User: The target is an ATP-binding protein from Clostridium, possibly one domain of it: MIQLFFNQRGAGKSKNLVKLANEEIEKSKGSIIFIDNDNKRMLQLNKKVRLIPMDNYCVKSYDQFYGFLQGIISRDYDVESIYIDSIANILDDIKLEDLENYLKKIELMSRELNVNVFVTIHGDVKIMPENIKKYVA

The starting antibody Fv, numbered sequentially along each chain, is: VH: QVQLVQSGAEVKKPGSSVKVSCKASGGSLIAYTYSWVRQAPGQGLEWMGGIFPLFGQINYAQKFQGRVTITADESTSTAYMELSSLRSEDTAVYYCARTDFLFYSLPFWGQGTLVTVSS VL: DIVMTQSPDSLAVSLGERATINCKSSQSLQYLLGEDNFLAWYQQKPGQPPKLLIYWASTRASGVPDRFSGSGSGTDFTLTISSLQAEDVAVYYCQQRLGLVYTFGQGTKVEIK

In silico complex, binder last:
């Protein structure tokens, strides 16, 4: 399953996805992946959570990112969950018209491989298309 | 494992406000979503609104928009629902429920809080 | 908002017989093509909070007896109690959460005939 968390708190007041990942790893028997743009969250994450700092990779488009996720999951059958902190910080120029189609692709992959995918997005969920609201937690 | 314990019954006059609390134990309050659902005597279930404290997401049913305020206090692991401008039709049992966001359902419920609005 | 309509409003069934409750939504509750429907069923006994029975239209919640089953997709859903027990006397509610708003059916009271 894919789920979106719309961060509606102000900058610097954002609760971060780290707490959810740390709580899950305490109960998990498989792998938990945390994707961020850099490695600054390494000290905040439980050592068992696998941090992937995307600044180390040349990933800028949705299609590149989808392939990257598919590669991670296909090579580690123990992956239970992938946490993606602020996908807008990883990808160039997100358009609302494209976002739904990419979420559908990720959801189908999530279902097929039995991996939960959790994504933070900054913004007001109320202005989003109804088709995106079905992914919101 | 998770328990939701609500504040006690209240008797209120029309035009006043009520604030019902819901204390969560056995887990983190901010890691989950919490809903408020009411039930008038002999009536069905009515969702009022919900909160996801970690991300500051708050949603209200349109019927209650402008009269209901839902908040959370992480330091006490407590969610709150305040209903203002009370009327006799607001007499109901008020439930808090924890939403399991993977299931889009309400698996955990508090015991309910009876609020009686009478002149 | 999505309107949820249950039928019947009440139902009397002999012990050991099948009870069937229908729920209809004003819009499709399908999340993806053909597999996920954002529909739940609850049981409520007098003086108690509701208890989750079924989520995602057909998945039993933990600890729910096998005699409870859910079926349907899109706009038409069914809760079935295959062999009614005395403890199954309650009011049953369907619930949807498409988008950000939860709505419930009006309830179906199940009694022993």
């Amino acid at each position: 399953m894919i789920q979106l968390f719309f961060n509606q708190r102000g900058a610097g007041k954002s609760k971060n996805l780290v707490k959810l990942a740390n709580e899950e790893i305490e109960k998990s028997k498989g792998s938990i992946i945390f994707i961020d743009n850099d490695n600054k969250r390494m000290l905040q994450l439980n050592k068992k959570v696998r941090l992937i700092p995307m600044d180390n990779y040349c990933v800028k488009s949705y299609d590149q990112f989808y392939g990257f996720l598919q590669g991670i999951i296909s090579r580690d059958y123990d992956v239970e969950s992938i946490y993606i902190d602020s996908i807008a910080n990883i990808l160039d120029d997100i358009k609302l018209e494209d976002l739904e189609n990419y979420l559908k692709k990720i959801e189908l992959m999530s279902r097929e491989l039995n991996v939960n995918v959790f994504v933070t997005i900054h913004g007001d969920v109320k202005i989003m298309p109804e088709n995106i609201k079905k992914y919101v937690a | 494992q998770v328990q939701l314990v609500q504040s006690g019954a209240e008797v209120k006059k029309p035009g006043s406000s009520v604030k019902v609390s819901c204390k969560a134990s056995g887990g983190s309050l901010i890691a989950y979503t919490y809903s408020w659902v009411r039930q008038a005597p002999g009536q069905g279930l009515e969702w009022m609104g919900g909160i996801f404290p970690l991300f500051g997401q708050i949603n209200y049913a349109q019927k209650f928009q402008g009269r209901v305020t839902i908040t959370a206090d992480e330091s006490t692991s407590t969610a709150y629902m305040e209903l203002s401008s009370l009327r006799s039709e607001d007499t109901a049992v008020y439930y808090c429920a924890r939403t399991d966001f993977l299931f889009y359902s309400l698996p955990f419920w508090g015991q309910g809080t009876l609020v009686t609005v009478s002149s | 908002d999505i309107v949820m309509t249950q039928s019947p409003d009440s139902l009397a069934v002999s012990l050991g017989e099948r009870a069937t409750i229908n729920c209809k939504s004003s819009q499709s509750l399908q999340y993806l093509l053909g597999e996920d429907n954002f529909l739940a069923w609850y049981q409520q006994k007098p003086g108690q909070p509701p208890k989750l029975l079924i989520y995602w239209a057909s998945t039993r919640a933990s600890g729910v007896p096998d005699r409870f089953s859910g079926s349907g997709s899109g706009t038409d859903f069914t809760l079935t109690i295959s062999s009614l027990q005395a403890e199954d006397v309650a009011v049953y509610y369907c619930q949807q959460r498409l988008g950000l708003v939860y709505t419930f059916g009006q309830g179906t009271k199940v009694e022993i005939k």

Expert: Every structure and effect on binding described here comes from computation, not experiment.

User: Does swapping L to K at VL position 100 tighten predicted binding?

Expert: No, it weakens it greatly. In CDR-L3, L100 rests against the target's V125, K133 and V136. The variant has no reliable pose, but a charge probably suits that largely hydrophobic patch poorly.

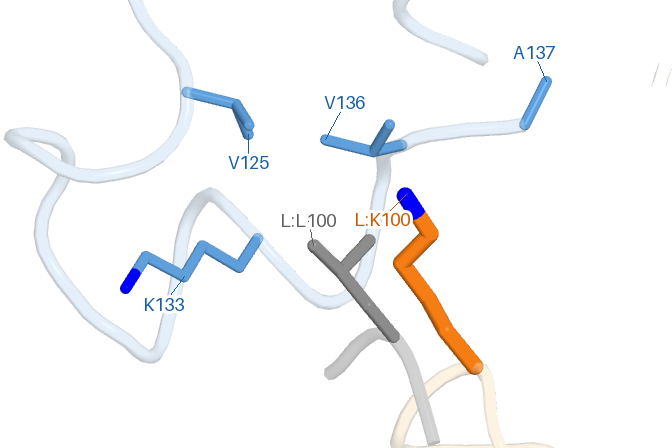
VL L to K at position 100 beside V125, K133, V136 and A137, with the old side chain gray, the new orange and target residues blue. Only one of the repeated predictions is pictured each time, with dashes for its possible hydrogen bonds; a bond that most other predictions lack is treated as absent in the text.

User: Would P to Q at VH position 53 beat the starting design?

Expert: Probably not; it is predicted to fall short. The backbone of P53 hydrogen-bonds to the target's R9. The variant's placement is uncertain, though proline's rigidity may help shape CDR-H2.

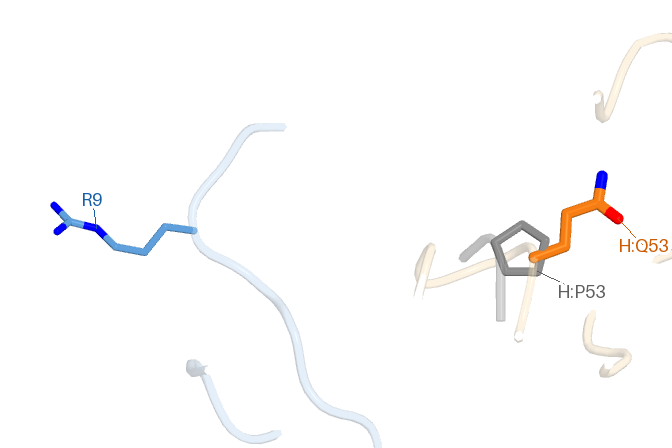
VH P to Q at position 53, near the target's R9.

User: In VH, do F to M at 52, P to W at 53 and Y to F at 104 together gain or lose affinity?

Expert: They lose predicted affinity. F52 lies against the target's F5 and A137, and Y104 hydrogen-bonds to the target's K134 backbone. Phenylalanine lacks tyrosine's hydroxyl, but with combined swaps and no dependable pose, the cause stays open.

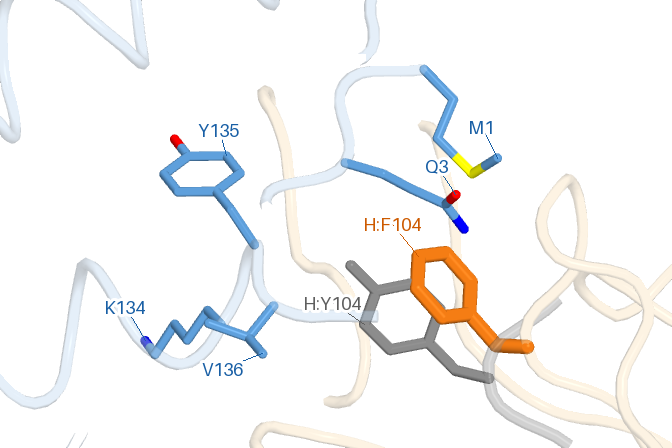
VH Y to F at position 104, with the target's Q3, K134 and Y135.

User: Is binding tighter with S to F at VH 28, T to S at VH 33 and L to I at VL 98?

Expert: No, it is modelled as weaker. VH S28 only grazes the target's E23, VL L98 grazes K134, and VH T33 has no lasting contact. These marginal contacts don't explain the loss, and the new pose is unresolved.

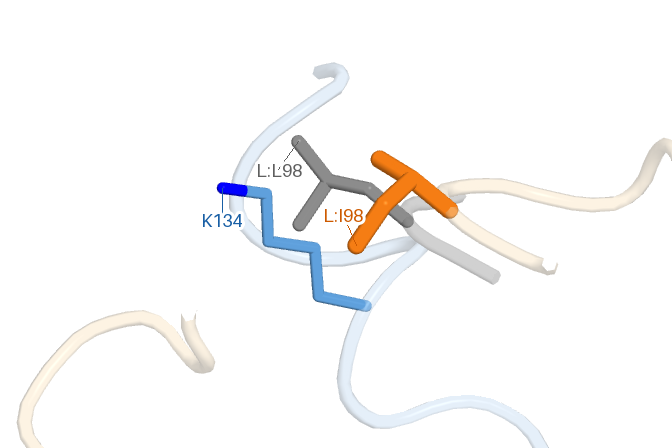
VL L to I at position 98, near the target's K134.

User: Would L to D at VL 100 outdo the starting design?

Expert: It is expected to fall far short, with no trustworthy pose. Both charges fare badly here, suggesting that the target's V125 and V136 prefer a nonpolar neighbour.

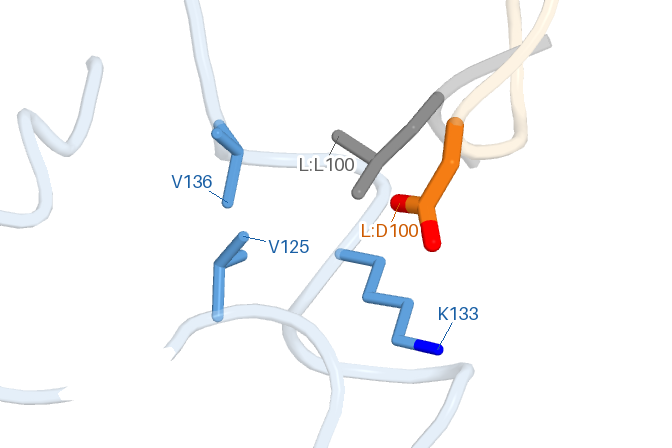
VL L to D at position 100, laid onto the earlier pose beside the target's V125, K133 and V136.

User: What does G to W at VL 99 do to affinity?

Expert: Predicted affinity drops. G99 brushes the target's K133 and K134. Tryptophan may crowd the loop or disfavor a bend that glycine allows, though no firm pose confirms either.

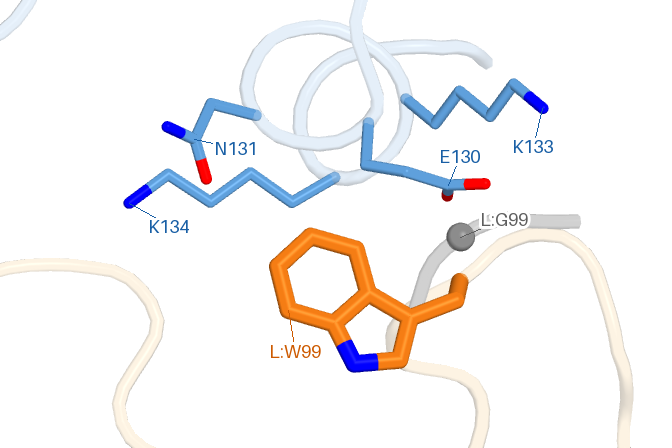
VL G to W at position 99, near the target's E130, K133 and K134.

User: Do G to D at VH 56, F to Q at VL 38 and L to D at VL 98 tighten binding?

Expert: Yes, in the prediction, and all three carry forward. VH 56 shifts from skimming the target's Q8 and R9 to skimming K15. VL 38 still grazes K134, while VL 98 leaves it and sits awkwardly near the like-charged E130.

Elsewhere, VL L33 gains packing on the target's E107 and L108 as VL Y31 leaves E107, and VH Q57 bonds to the target's A137 backbone. This resettling may explain the gain, but no single swap can be credited.

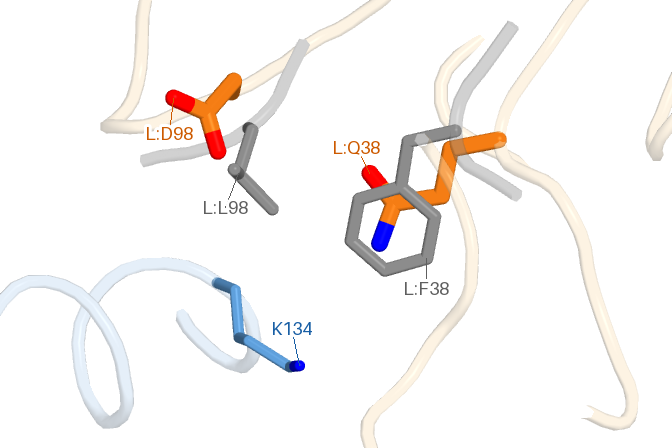
VL F to Q at position 38 and L to D at position 98, with the target's K134.

User: Would F to S at VH 55 with E to R at VL 35 beat the best design so far?

Expert: Probably not; the predicted loss is large and the pose unclear. VH F55 nestles among the target's F5, N7, K15, L17 and T120, a space serine is likely too small to fill. VL E35 lies against the target's R111, which could repel arginine.

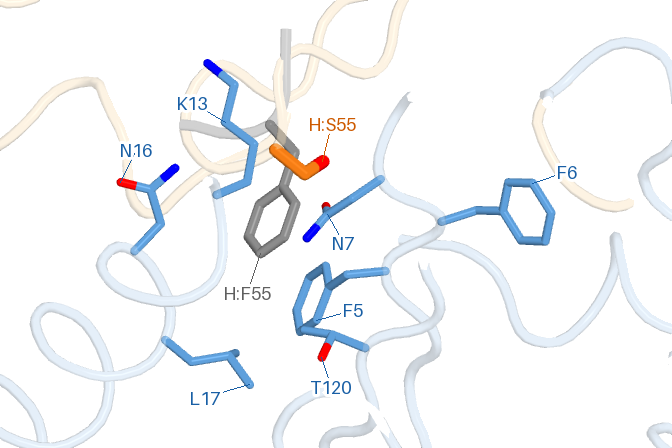
VH F to S at position 55, among the target's F5, N7, L17 and T120.

User: Is affinity gained or lost with Y to L at VH 32, L to E at VH 102 and L to F at VL 100?

Expert: Much is lost, by prediction, and no convincing pose emerges. VH Y32 hardly reaches the target's K27, but VH L102 covers F118 and VL L100 meets V125 and V136. Either a charge against the aromatic ring or extra bulk against the valines could be responsible.

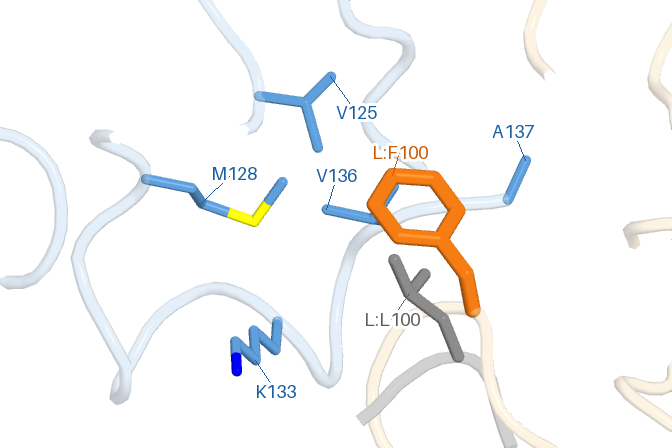
VL L to F at position 100, beside the target's V125, K133 and V136.

User: Do Y to K at VH 32, F to M at VH 55 and G to L at VL 99 bind more tightly?

Expert: No, far less tightly in the model, without a settled pose. Methionine may not reproduce the broad packing of VH F55, and leucine may crowd VL 99, beside the target's E130 and K133. Their effects can't be separated from the swap at VH 32.

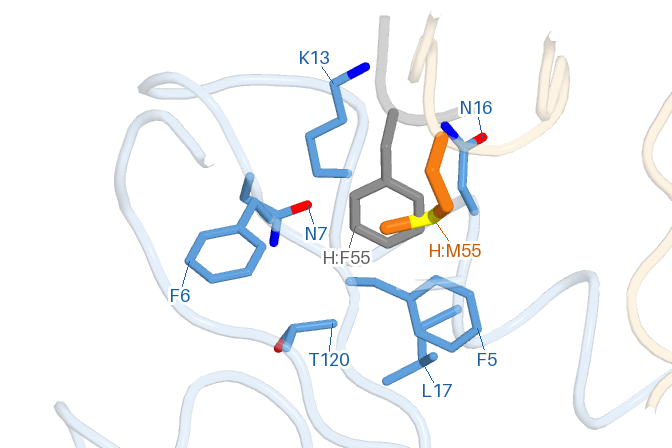
VH F to M at position 55, among the target's F5, N7, L17 and T120.

User: Would D to R at VL 36 improve on the best design so far?

Expert: It is expected to fall well behind. D36 in CDR-L1 forms a salt bridge with the target's R111, whereas arginine keeps no stable contact, and VL Y31 also loses the target's M1. Trading attraction for repulsion is the likely cause.

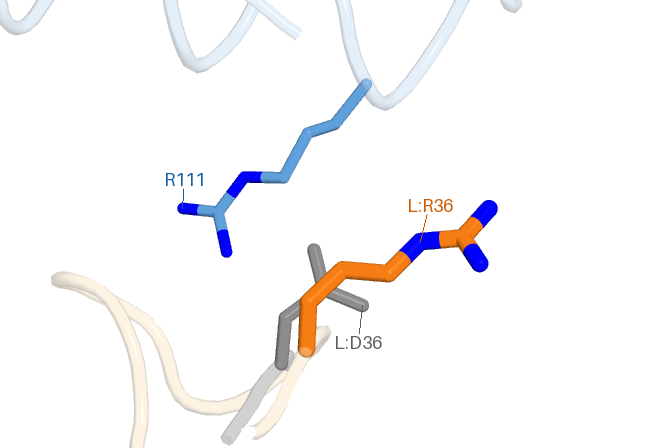
VL D to R at position 36, with the target's R111.

User: How does affinity respond to F to L at VH 101 with Y to G at VL 31?

Expert: Predicted affinity rises, and both swaps stay. VH L101 keeps phenylalanine's packing on the target's Q3, F5, L20 and F118, but loses A137 and a backbone hydrogen bond to Q3. VL 31 gives up the target's M1 and only brushes N131, K134 and Y135.

VH L102 now bonds to Q3, VH Y104 bonds to the target's I2 backbone, and VL L32 reaches the target's L103, although the VH Q57 bond and VL E35 packing disappear. Smaller side chains may let neighbouring residues seat better.

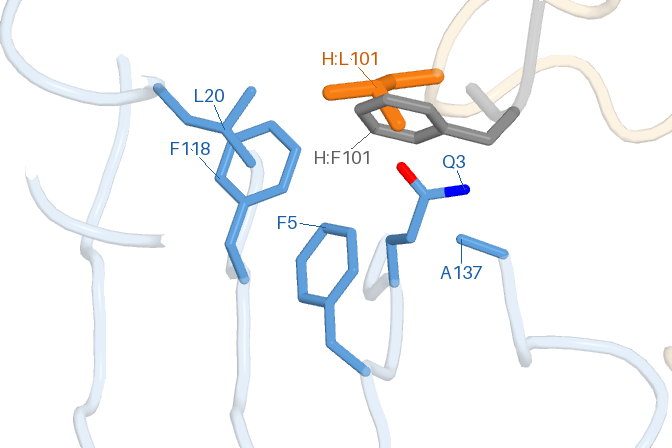
VH F to L at position 101, among the target's Q3, F5, L20, F118 and A137.

User: Does D to V at VL 98 tighten binding?

Expert: Yes, it is predicted to, and it is kept. Valine packs against the target's E130, probably relieving aspartate's repulsion. The VL G99 backbone now bonds to E130, and VL L32 and VH F55 gain packing on the target's N131 and L17, respectively, while VL D36 and W56 lose Y135.

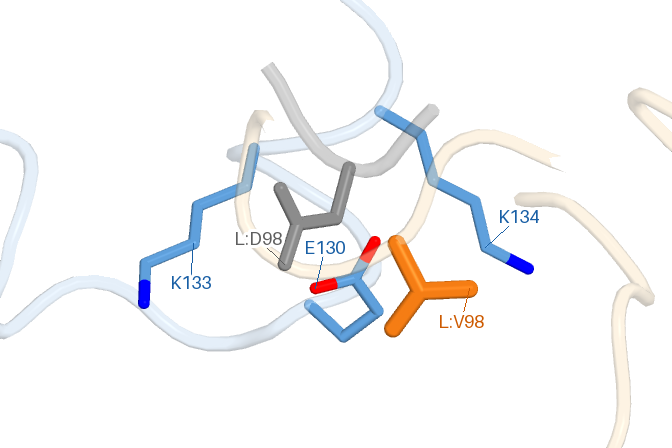
VL D to V at position 98, near the target's E130, K133 and K134.

User: Would L to K at VH 102 with R to H at VL 97 beat the best design so far?

Expert: Probably not; it trails badly in the prediction, its pose undetermined. VH L102 sits against the target's M1, Q3, N116 and F118, where a charge may be unwelcome. VL R97 bonds to the target's V136 backbone, which the shorter histidine might not reach.

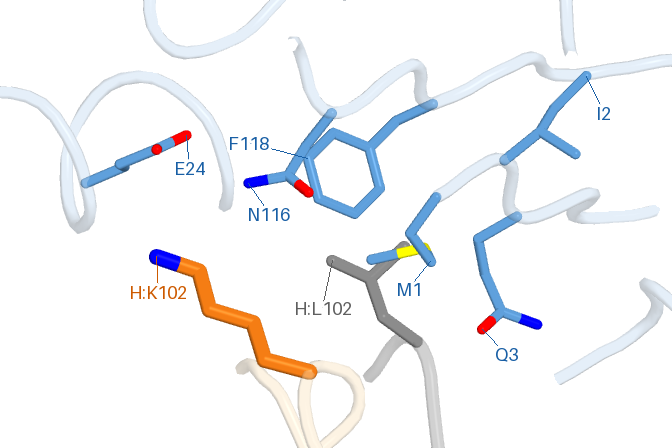
VH L to K at position 102, near the target's M1, Q3, N116 and F118.

User: Do F to V at VH 55 and Q to F at VH 57 gain or lose affinity?

Expert: They lose heavily in the model. Valine only skims the target's F5, F6 and N7, giving up the extensive packing of VH F55. VH F57 packs on the target's V125, which glutamine merely grazed, and VL V98 gains K134. However, the VH D56 salt bridge to K15 and the VH Y104 bond to Q3 vanish. Losing the ring at 55 plausibly matters most, though neither swap is isolated.

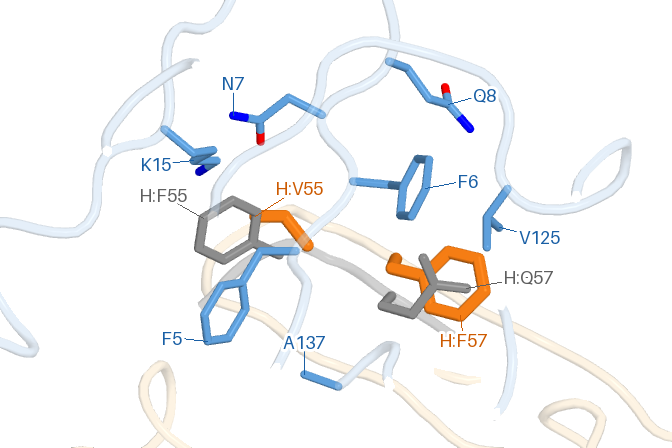
VH F to V at position 55 and Q to F at position 57, with the target's F5, N7, K15 and V125.

User: Which design comes out best, and what does this target want?

Expert: The design from round 13, predicted to bind far better than the start: VH: QVQLVQSGAEVKKPGSSVKVSCKASGGSLIAYTYSWVRQAPGQGLEWMGGIFPLFDQINYAQKFQGRVTITADESTSTAYMELSSLRSEDTAVYYCARTDLLFYSLPFWGQGTLVTVSS VL: DIVMTQSPDSLAVSLGERATINCKSSQSLQGLLGEDNQLAWYQQKPGQPPKLLIYWASTRASGVPDRFSGSGSGTDFTLTISSLQAEDVAVYYCQQRVGLVYTFGQGTKVEIK

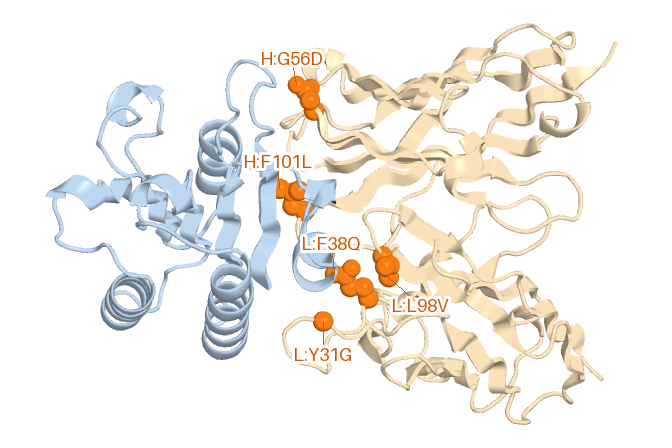
The final complex, with the target pale blue, the binder pale orange and side chains that differ from the start as orange spheres.

The predictions favor hydrophobic packing on the target's strand residues around F5 and F118, carried by VH F52, F55, L101 and L102, with VL L100 against V125 and V136. VL L32 and L33 cover the helical surface from L103 to R111.

Polar support comes from aspartates at VL 36 and VH 56, facing the target's R111 and K15, and from VH Y104, VL Q38 and VL R97 bonding to the target's backbone. Valine is favored over aspartate at VL 98, and glycine at VL 31 accompanies a gain.

The predictions argue against charge at VL 100, arginine at VL 36, bulk at VL 99 and replacing VH P53. Less certainly, since those swaps come only in combinations, they also disfavor charge at VH 102 and losing the ring at VH 55.